The target was a putative toxin-antitoxin system antitoxin component of the TIGR02293 family, from Rhodospirillales.

Target sequence: MQDVWSEALRHLGGPTAAGPGGVAEAVRRGLPHDAVDRLERDGFTAAELDRLVLPARTYRHRRQRDEALTPAESERALRVAMIAALAEDTFGTAEKAHRWLRRPLARFDGRTPLDMLDTEIGGRAVEDLLHAIGHGLLA

Starting minibinder sequence: MLYSISKEDFQVMEDLMEISPKLTAEEILDYLKEKSPKVYRMVMREARKEGARSDEDKAIVFATLYADFLLDQ

Folding the sequences together gives this model.
Amino acid sequence: MQDVWSEALRHLGGPTAAGPGGVAEAVRRGLPHDAVDRLERDGFTAAELDRLVLPARTYRHRRQRDEALTPAESERALRVAMIAALAEDTFGTAEKAHRWLRRPLARFDGRTPLDMLDTEIGGRAVEDLLHAIGHGLLA
Amino acid sequence: MLYSISKEDFQVMEDLMEISPKLTAEEILDYLKEKSPKVYRMVMREARKEGARSDEDKAIVFATLYADFLLDQ
């Protein structure tokens, strides 16, 4: 888990962090706005990121003014990246992970795992499910 | 919508998860069909709902159902 958060942070253009204290500090300082572009390159759509991280209008403003994301926006971006990385570890490829993240699940009342990431509690539920799947599917 | 399964069917799922890294998706589904037809039918029903058509996608449905049962234990 620690390695996944630190890797997600680095992936989003944040600093190298040793342990949860360093990750929390990076979030408090705010991630570079480029974090949103990095998630888009990972295959998350503008509409998904508008809903999960920050509104597109707000993102354009941050980019134009070369402003960092707020701590709240940074935490939401990091949650998306961390869950995507954990899903990749679980299913073996980014392609399988991204397909799974968009599957409506009965456990989530027909919502997708990606939809659940709009809250901290939803993110924990997705993380718990991924952990329970474990490494049993690694080919 | 939660499924209810016997302890014996859950044991088949656990046994399969343990060996699944060495199996193809087709072999995973064949194992289920032979050892627990009830779980096999659950996987196929959920796959239809999600539009999962390939054996690989159906194997992912199986893994998700297993995790769902495990979390409810």

All structures and binding outcomes here were computed, and none was measured.

## Variant 1: positions 20 and 67

Here, changing the binder's Ser20 to Asn and Ala67 to Ile lowered predicted binding. Ser20, in helix 1, had only grazed the target, whereas Ala67, in helix 4, had rested against the target's Ala132 and Ile133. The variant could not be placed reliably. Branched isoleucine may have crowded a snug site, but neither substitution was tested alone.

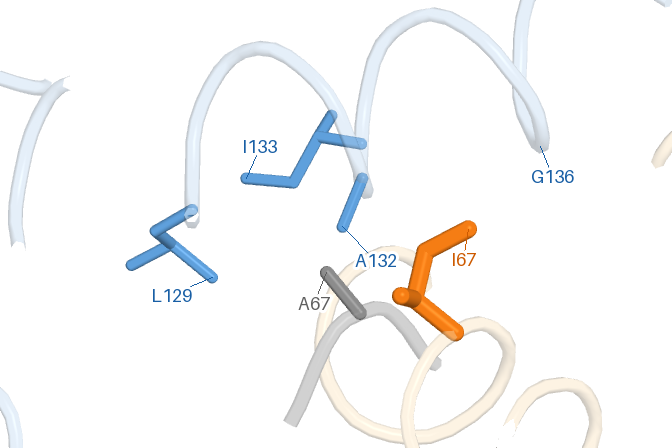
Ala67 to Ile, with the old side chain gray, the new one orange and the target's Leu129, Ala132, Ile133 and Gly136 blue. These views use one predicted model apiece and draw its polar contacts as dashes; the text goes by what most predictions agree on, which may be fewer bonds.

## Variant 2: position 71

The Leu71 to Phe variant was expected to lose affinity. On helix 4, the leucine had packed against the target's Arg107, Leu129 and Ala132. No dependable pose emerged with the rigid ring, suggesting that this site needed a particular shape as well as a hydrophobic side chain.

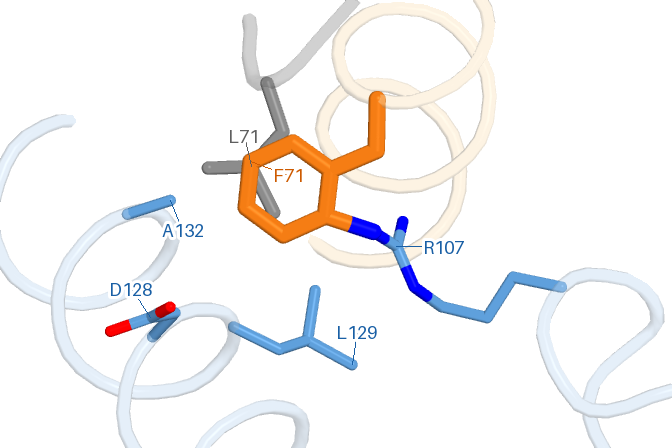
Leu71 to Phe near the target's Arg107, Asp128, Leu129 and Ala132.

## Variant 3: position 20

Ser20 to Leu likely left complex formation about the same in the model. Serine had brushed the target's Gly136 and Leu137, and leucine packed against Leu137. This hydrophobic contact apparently added little, and the parent sequence stayed.

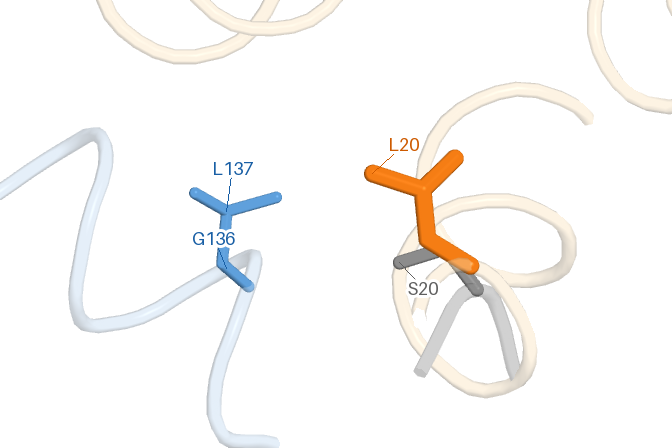
Ser20 to Leu beside the target's Gly136 and Leu137.

## Variant 4: positions 1, 60 and 63

Combining Met1 to Phe, Ile60 to Phe and Ala63 to Leu gave a weaker predicted binder than the parent sequence. On helix 4, Ile60 had lain against the target's Phe91 and Lys96, and Ala63 had just reached its Ile133. The terminal Met1 had skimmed the target's Ala106. With the pose uncertain, the loss could not be assigned to any one substitution.

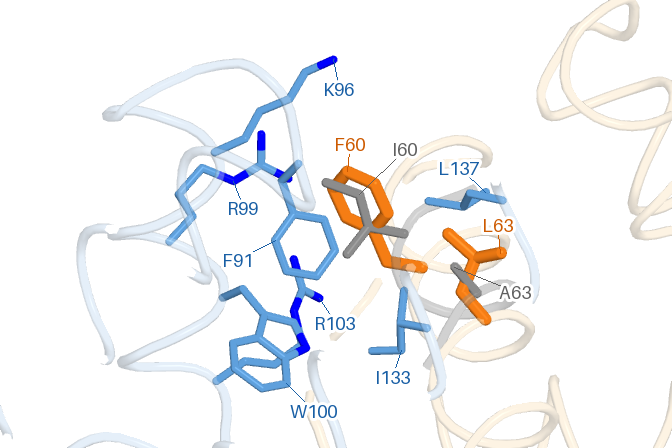
Ile60 to Phe and Ala63 to Leu near the target's Phe91, Lys96, Trp100 and Ile133.

## Variant 5: positions 56, 66 and 72

Glu56 to Pro, Tyr66 to Phe and Asp72 to Ser together seemed to hurt predicted binding. All lay in helix 4, where Glu56 had formed a salt bridge with the target's Lys96 and Asp72 with its Arg107, while Tyr66 had made little contact. The complex was poorly defined, plausibly because neither proline nor serine could supply the missing negative charge.

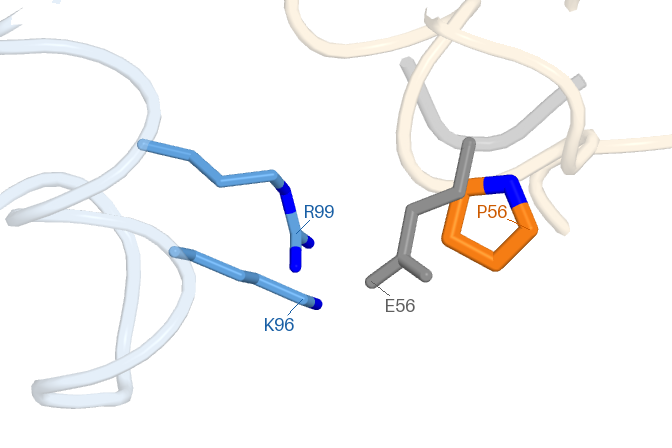
Glu56 to Pro near the target's Lys96 and Arg99.

## Variant 6: positions 68 and 71

With Asp68 to Asn and Leu71 to Lys, predicted affinity fell below that of the parent sequence. Both original residues had leaned on the target's Arg107, the aspartate also forming a salt bridge. Removing an acid and adding a positive charge beside that arginine may explain why no convincing pose was found.

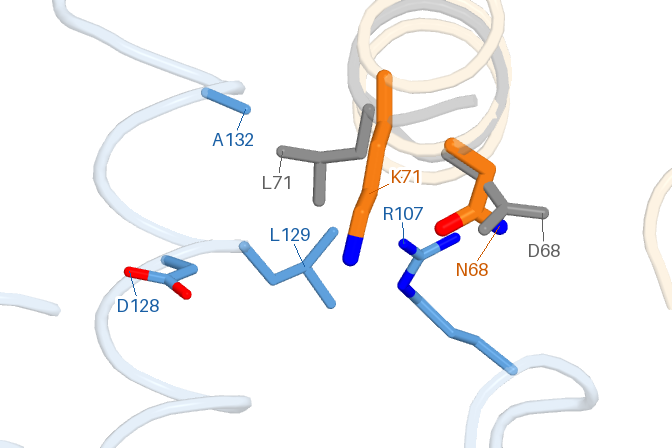
Asp68 to Asn and Leu71 to Lys, overlaid on the earlier design's pose, near the target's Arg107, Leu129 and Ala132.

## Variant 7: positions 17 and 63

Here Met17 to Gln and Ala63 to Gln kept predicted binding roughly steady. In helix 1, Met17 had packed against the target's Gly136 and Leu137, and Gln17 kept the Gly136 contact. Gln63 only grazed the target's Phe91, Ile133 and Leu137. These flexible polar side chains appeared tolerable together, but were not carried forward.

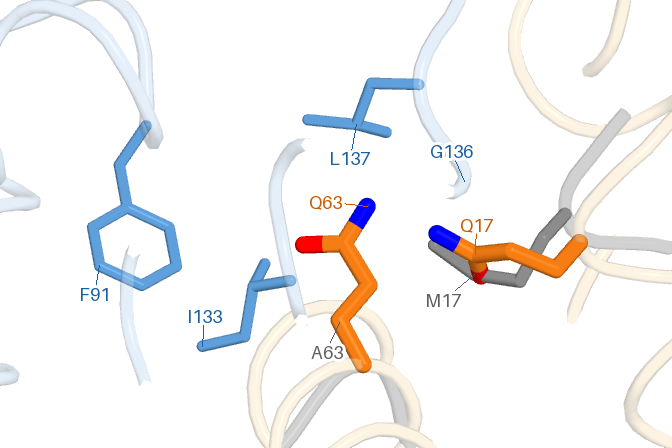
Met17 to Gln and Ala63 to Gln near the target's Phe91, Ile133, Gly136 and Leu137.

## Variant 8: positions 21 and 71

The variant with Pro21 to His and Leu71 to Asp was predicted to lose affinity, and its placement was unreliable. Pro21, in helix 1, had lightly touched the target's C-terminal end. Aspartate at binder position 71 could in principle pair with the target's Arg107, but it probably sacrificed leucine's nonpolar packing and brought a like charge near the target's Asp128.

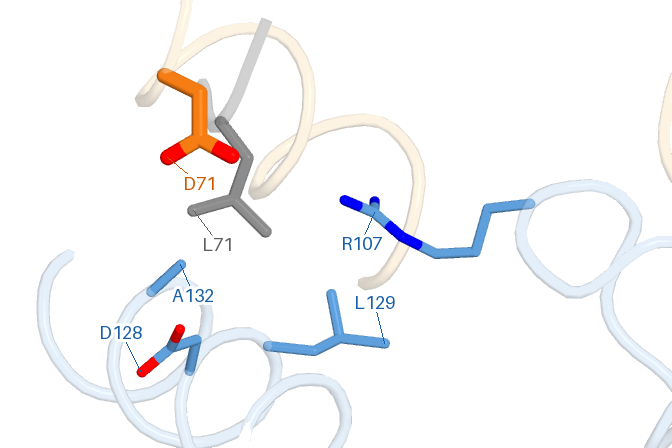
Leu71 to Asp near the target's Arg107, Asp128, Leu129 and Ala132.

## Variant 9: positions 57, 67 and 68

Asp57 to Phe, Ala67 to Met and Asp68 to Ser likely disfavored the modelled complex. On helix 4, Asp57 had formed salt bridges with the target's Arg99 and Arg103, and Asp68 with its Arg107. The variant, which had no clear pose, removed both acids and enlarged the closely packed alanine. Any of these could have been costly.

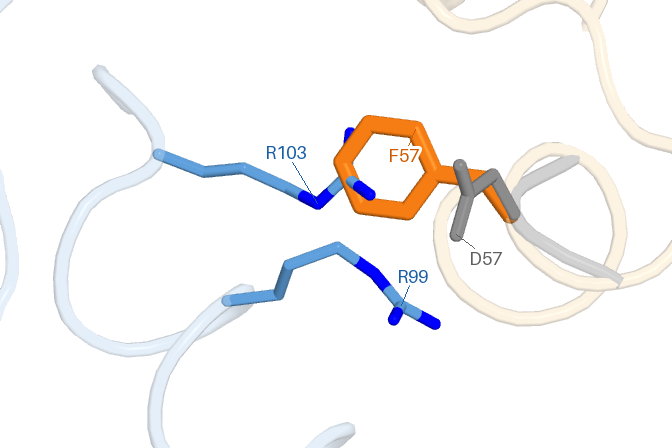
Asp57 to Phe, overlaid on the earlier design's pose, near the target's Arg99 and Arg103.

## Variant 10: positions 21 and 71

Pro21 to Ile with Leu71 to Ser made a weaker predicted binder, without a trustworthy pose. Small, polar serine probably could not cover the target's Leu129 and Ala132 as leucine had, although the proline substitution may also have contributed.

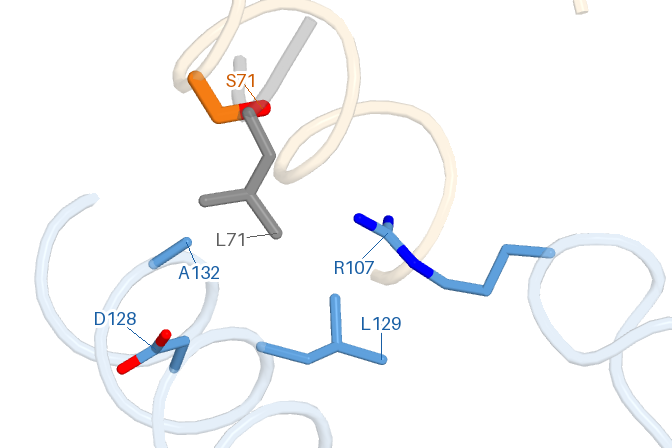
Leu71 to Ser near the target's Arg107, Leu129 and Ala132.

## Variant 11: position 57

Asp57 to Tyr seemed to hurt computed binding and left the pose uncertain. Tyrosine can form hydrogen bonds, but it lacks the charge that had paired with the target's Arg99 and Arg103. This single substitution suggested that the site preferred an acid to an aromatic ring.

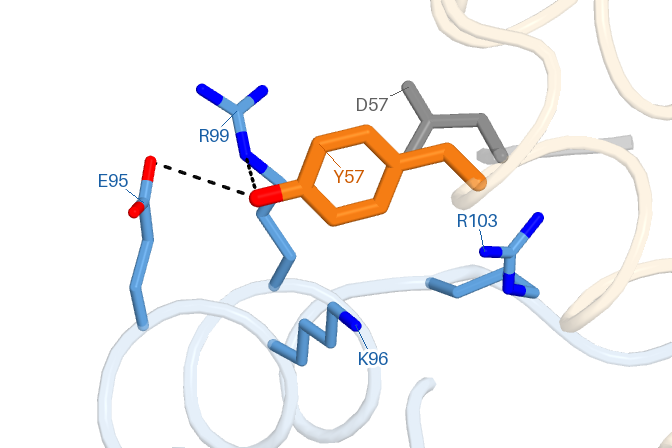
Asp57 to Tyr near the target's Glu95, Lys96, Arg99 and Arg103.

## Variant 12: positions 71 and 72

After Leu71 to Met and Asp72 to Leu, predicted affinity was diminished, and the binder could not be positioned with confidence. Methionine preserved hydrophobic character with a different shape, while leucine could not replace the aspartate's salt bridge to the target's Arg107. Their effects were not separable.

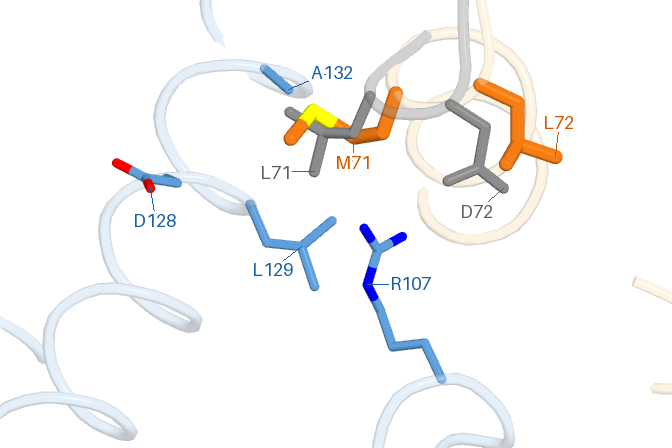
Leu71 to Met and Asp72 to Leu near the target's Arg107, Leu129 and Ala132.

## Variant 13: positions 56 and 67

Here Glu56 to Asp and Ala67 to Met reduced predicted binding and gave no firm pose. The former shortened an acid but kept its charge, while the latter put a long side chain where alanine had met the target's Ala132 and Ile133. Crowding was a plausible cause, since every enlargement of Ala67 had appeared in a losing variant, though always with other substitutions.

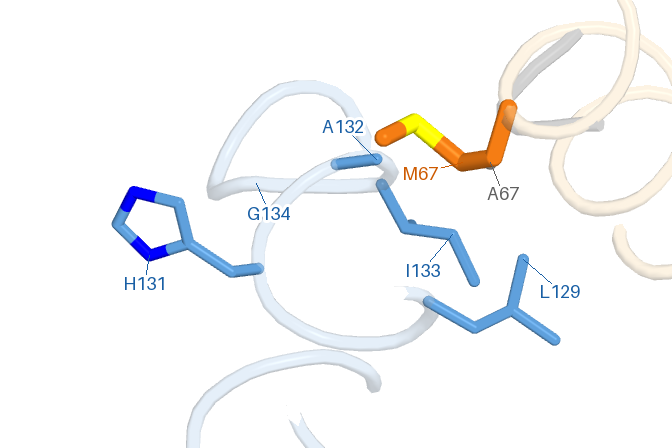
Ala67 to Met, overlaid on the earlier design's pose, near the target's Leu129, Ala132 and Ile133.

## Variant 14: position 60

The Ile60 to Phe variant was predicted to gain affinity and became the parent sequence. The ring kept isoleucine's contacts with the target's Phe91 and Lys96 and also reached its Arg99, Trp100 and Arg103. Aromatic neighbors and long basic side chains likely suited its broad, flat face. Elsewhere, the binder's Met17 gained packing against the target's Ile133. Binder residue Glu50 traded packing on the target's Arg103 for its Leu105 and hydrogen-bonded to the backbone of its Ala106. The loss in variant 4 therefore appeared to require the accompanying substitutions.

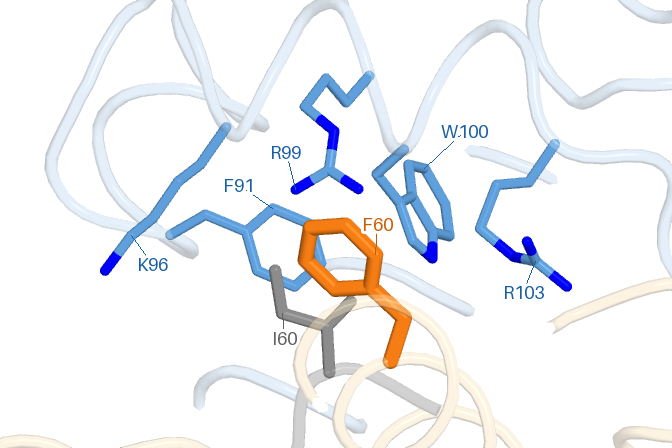
Ile60 to Phe among the target's Phe91, Lys96, Arg99, Trp100 and Arg103.

## Variant 15: position 17

Met17 to Phe likely disfavored complex formation, by a large predicted margin. Methionine had fitted against the target's Ile133, Gly136 and Leu137, whereas the variant had no reliable pose. Since glutamine had been tolerated in variant 7, the ring's bulk and rigidity were the likelier problem. The parent sequence was retained.

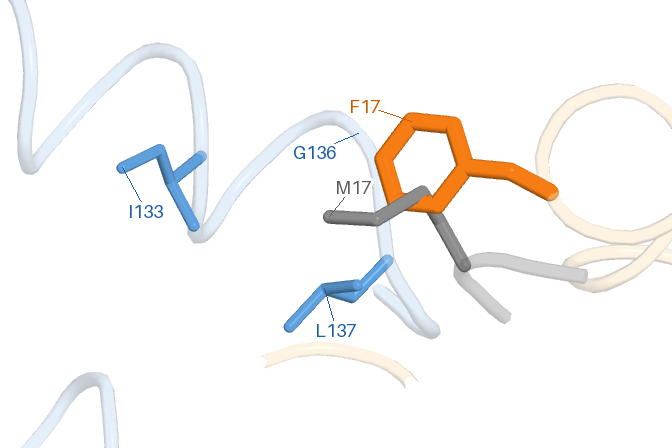
Met17 to Phe near the target's Ile133, Gly136 and Leu137.

## Variant 16: positions 46, 56 and 63

Glu46 to Arg, Glu56 to Asp and Ala63 to Leu produced a far stronger predicted binder, and all were carried forward. Leu63 packed against the target's Phe91, where alanine had only grazed its Ile133. In the parent sequence, Glu56 had formed a salt bridge with the target's Arg99 but sat near its Glu95. The shorter Asp56 made only slight contact with that arginine, perhaps giving up the bridge while easing repulsion.

In helix 3, position 46 remained marginal to the interface, while the binder's Lys49 and Glu50 gained packing against the target's Ala106. No substitution could be credited individually. In hindsight, the result cast suspicion on Met1 to Phe in variant 4 and Ala67 to Met in variant 13.

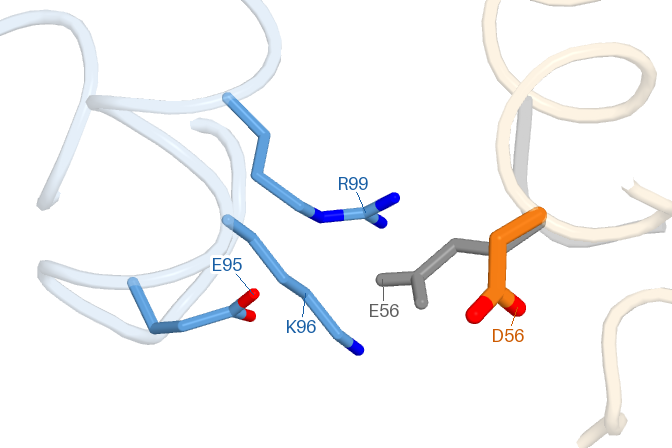
Glu56 to Asp near the target's Glu95, Lys96 and Arg99.

## Variant 17: positions 18 and 51

Glu18 to Trp and Gly51 to Gln together seemed to help predicted binding, and both were kept. Each original residue had made only glancing contact. Trp18, in helix 1, packed against the target's Ala139 and hydrogen-bonded to its backbone, as suits a large ring with an NH donor. Gln51, in a loop, used its own backbone to hydrogen-bond to the target's Arg103. Either could have supplied the gain, which came even though the binder's Asp68 lost its packing against the target's Arg107.

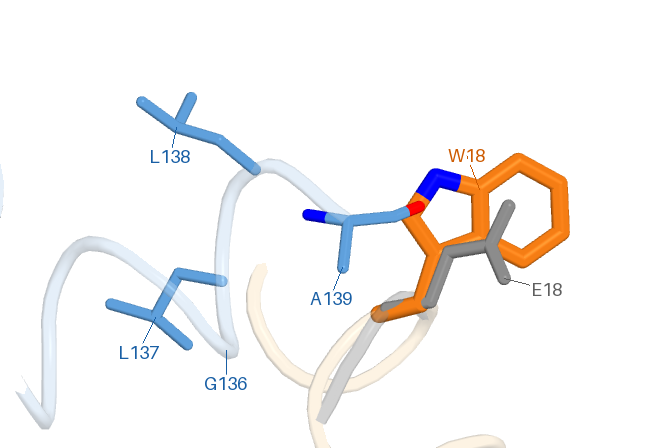
Glu18 to Trp near the target's Gly136, Leu137, Leu138 and Ala139.

## The overall design

Variant 17 was the best design, with a confidently modelled interface and far better predicted binding than the start. It carried Glu18 to Trp, Glu46 to Arg, Gly51 to Gln, Glu56 to Asp, Ile60 to Phe and Ala63 to Leu.

Final sequence: MLYSISKEDFQVMEDLMWISPKLTAEEILDYLKEKSPKVYRMVMRRARKEQARSDDDKAFVFLTLYADFLLDQ

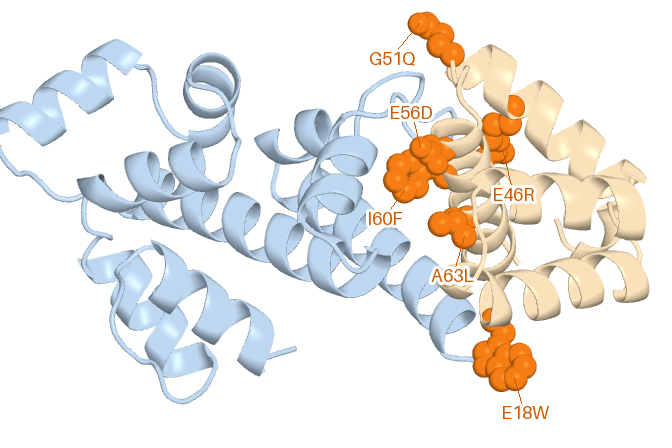
The final complex, with the target pale blue, the binder pale orange and side chains that differ from the start as orange spheres.

## What the target wanted

The predictions favored a hydrophobic face on the binder's helix 4. Phenylalanine at position 60 lay against the target's Phe91 and Trp100, with Leu63 also reaching that phenylalanine. Small Ala67 and aliphatic Leu71 covered the surface around the target's Leu129, Ala132 and Ile133. The binder's Thr64, never varied, hydrogen-bonded to the target's Trp100.

Acids were favored at both ends of this face. In the final model, the binder's Asp56 and Asp57 paired with the target's Arg99, Asp57 also with its Arg103, and Asp68 and Asp72 with its Arg107. At the edges, binder residues 49 to 51 held the target's loop from Arg103 to Ala106, while flexible Met17 and aromatic Trp18 met its C-terminal end.

The predictions argued most directly against phenylalanine at binder positions 17 and 71 and tyrosine at 57. From combined substitutions only, they also discouraged enlarging the binder's Ala67, making position 71 polar or removing the acids at 56, 68 and 72.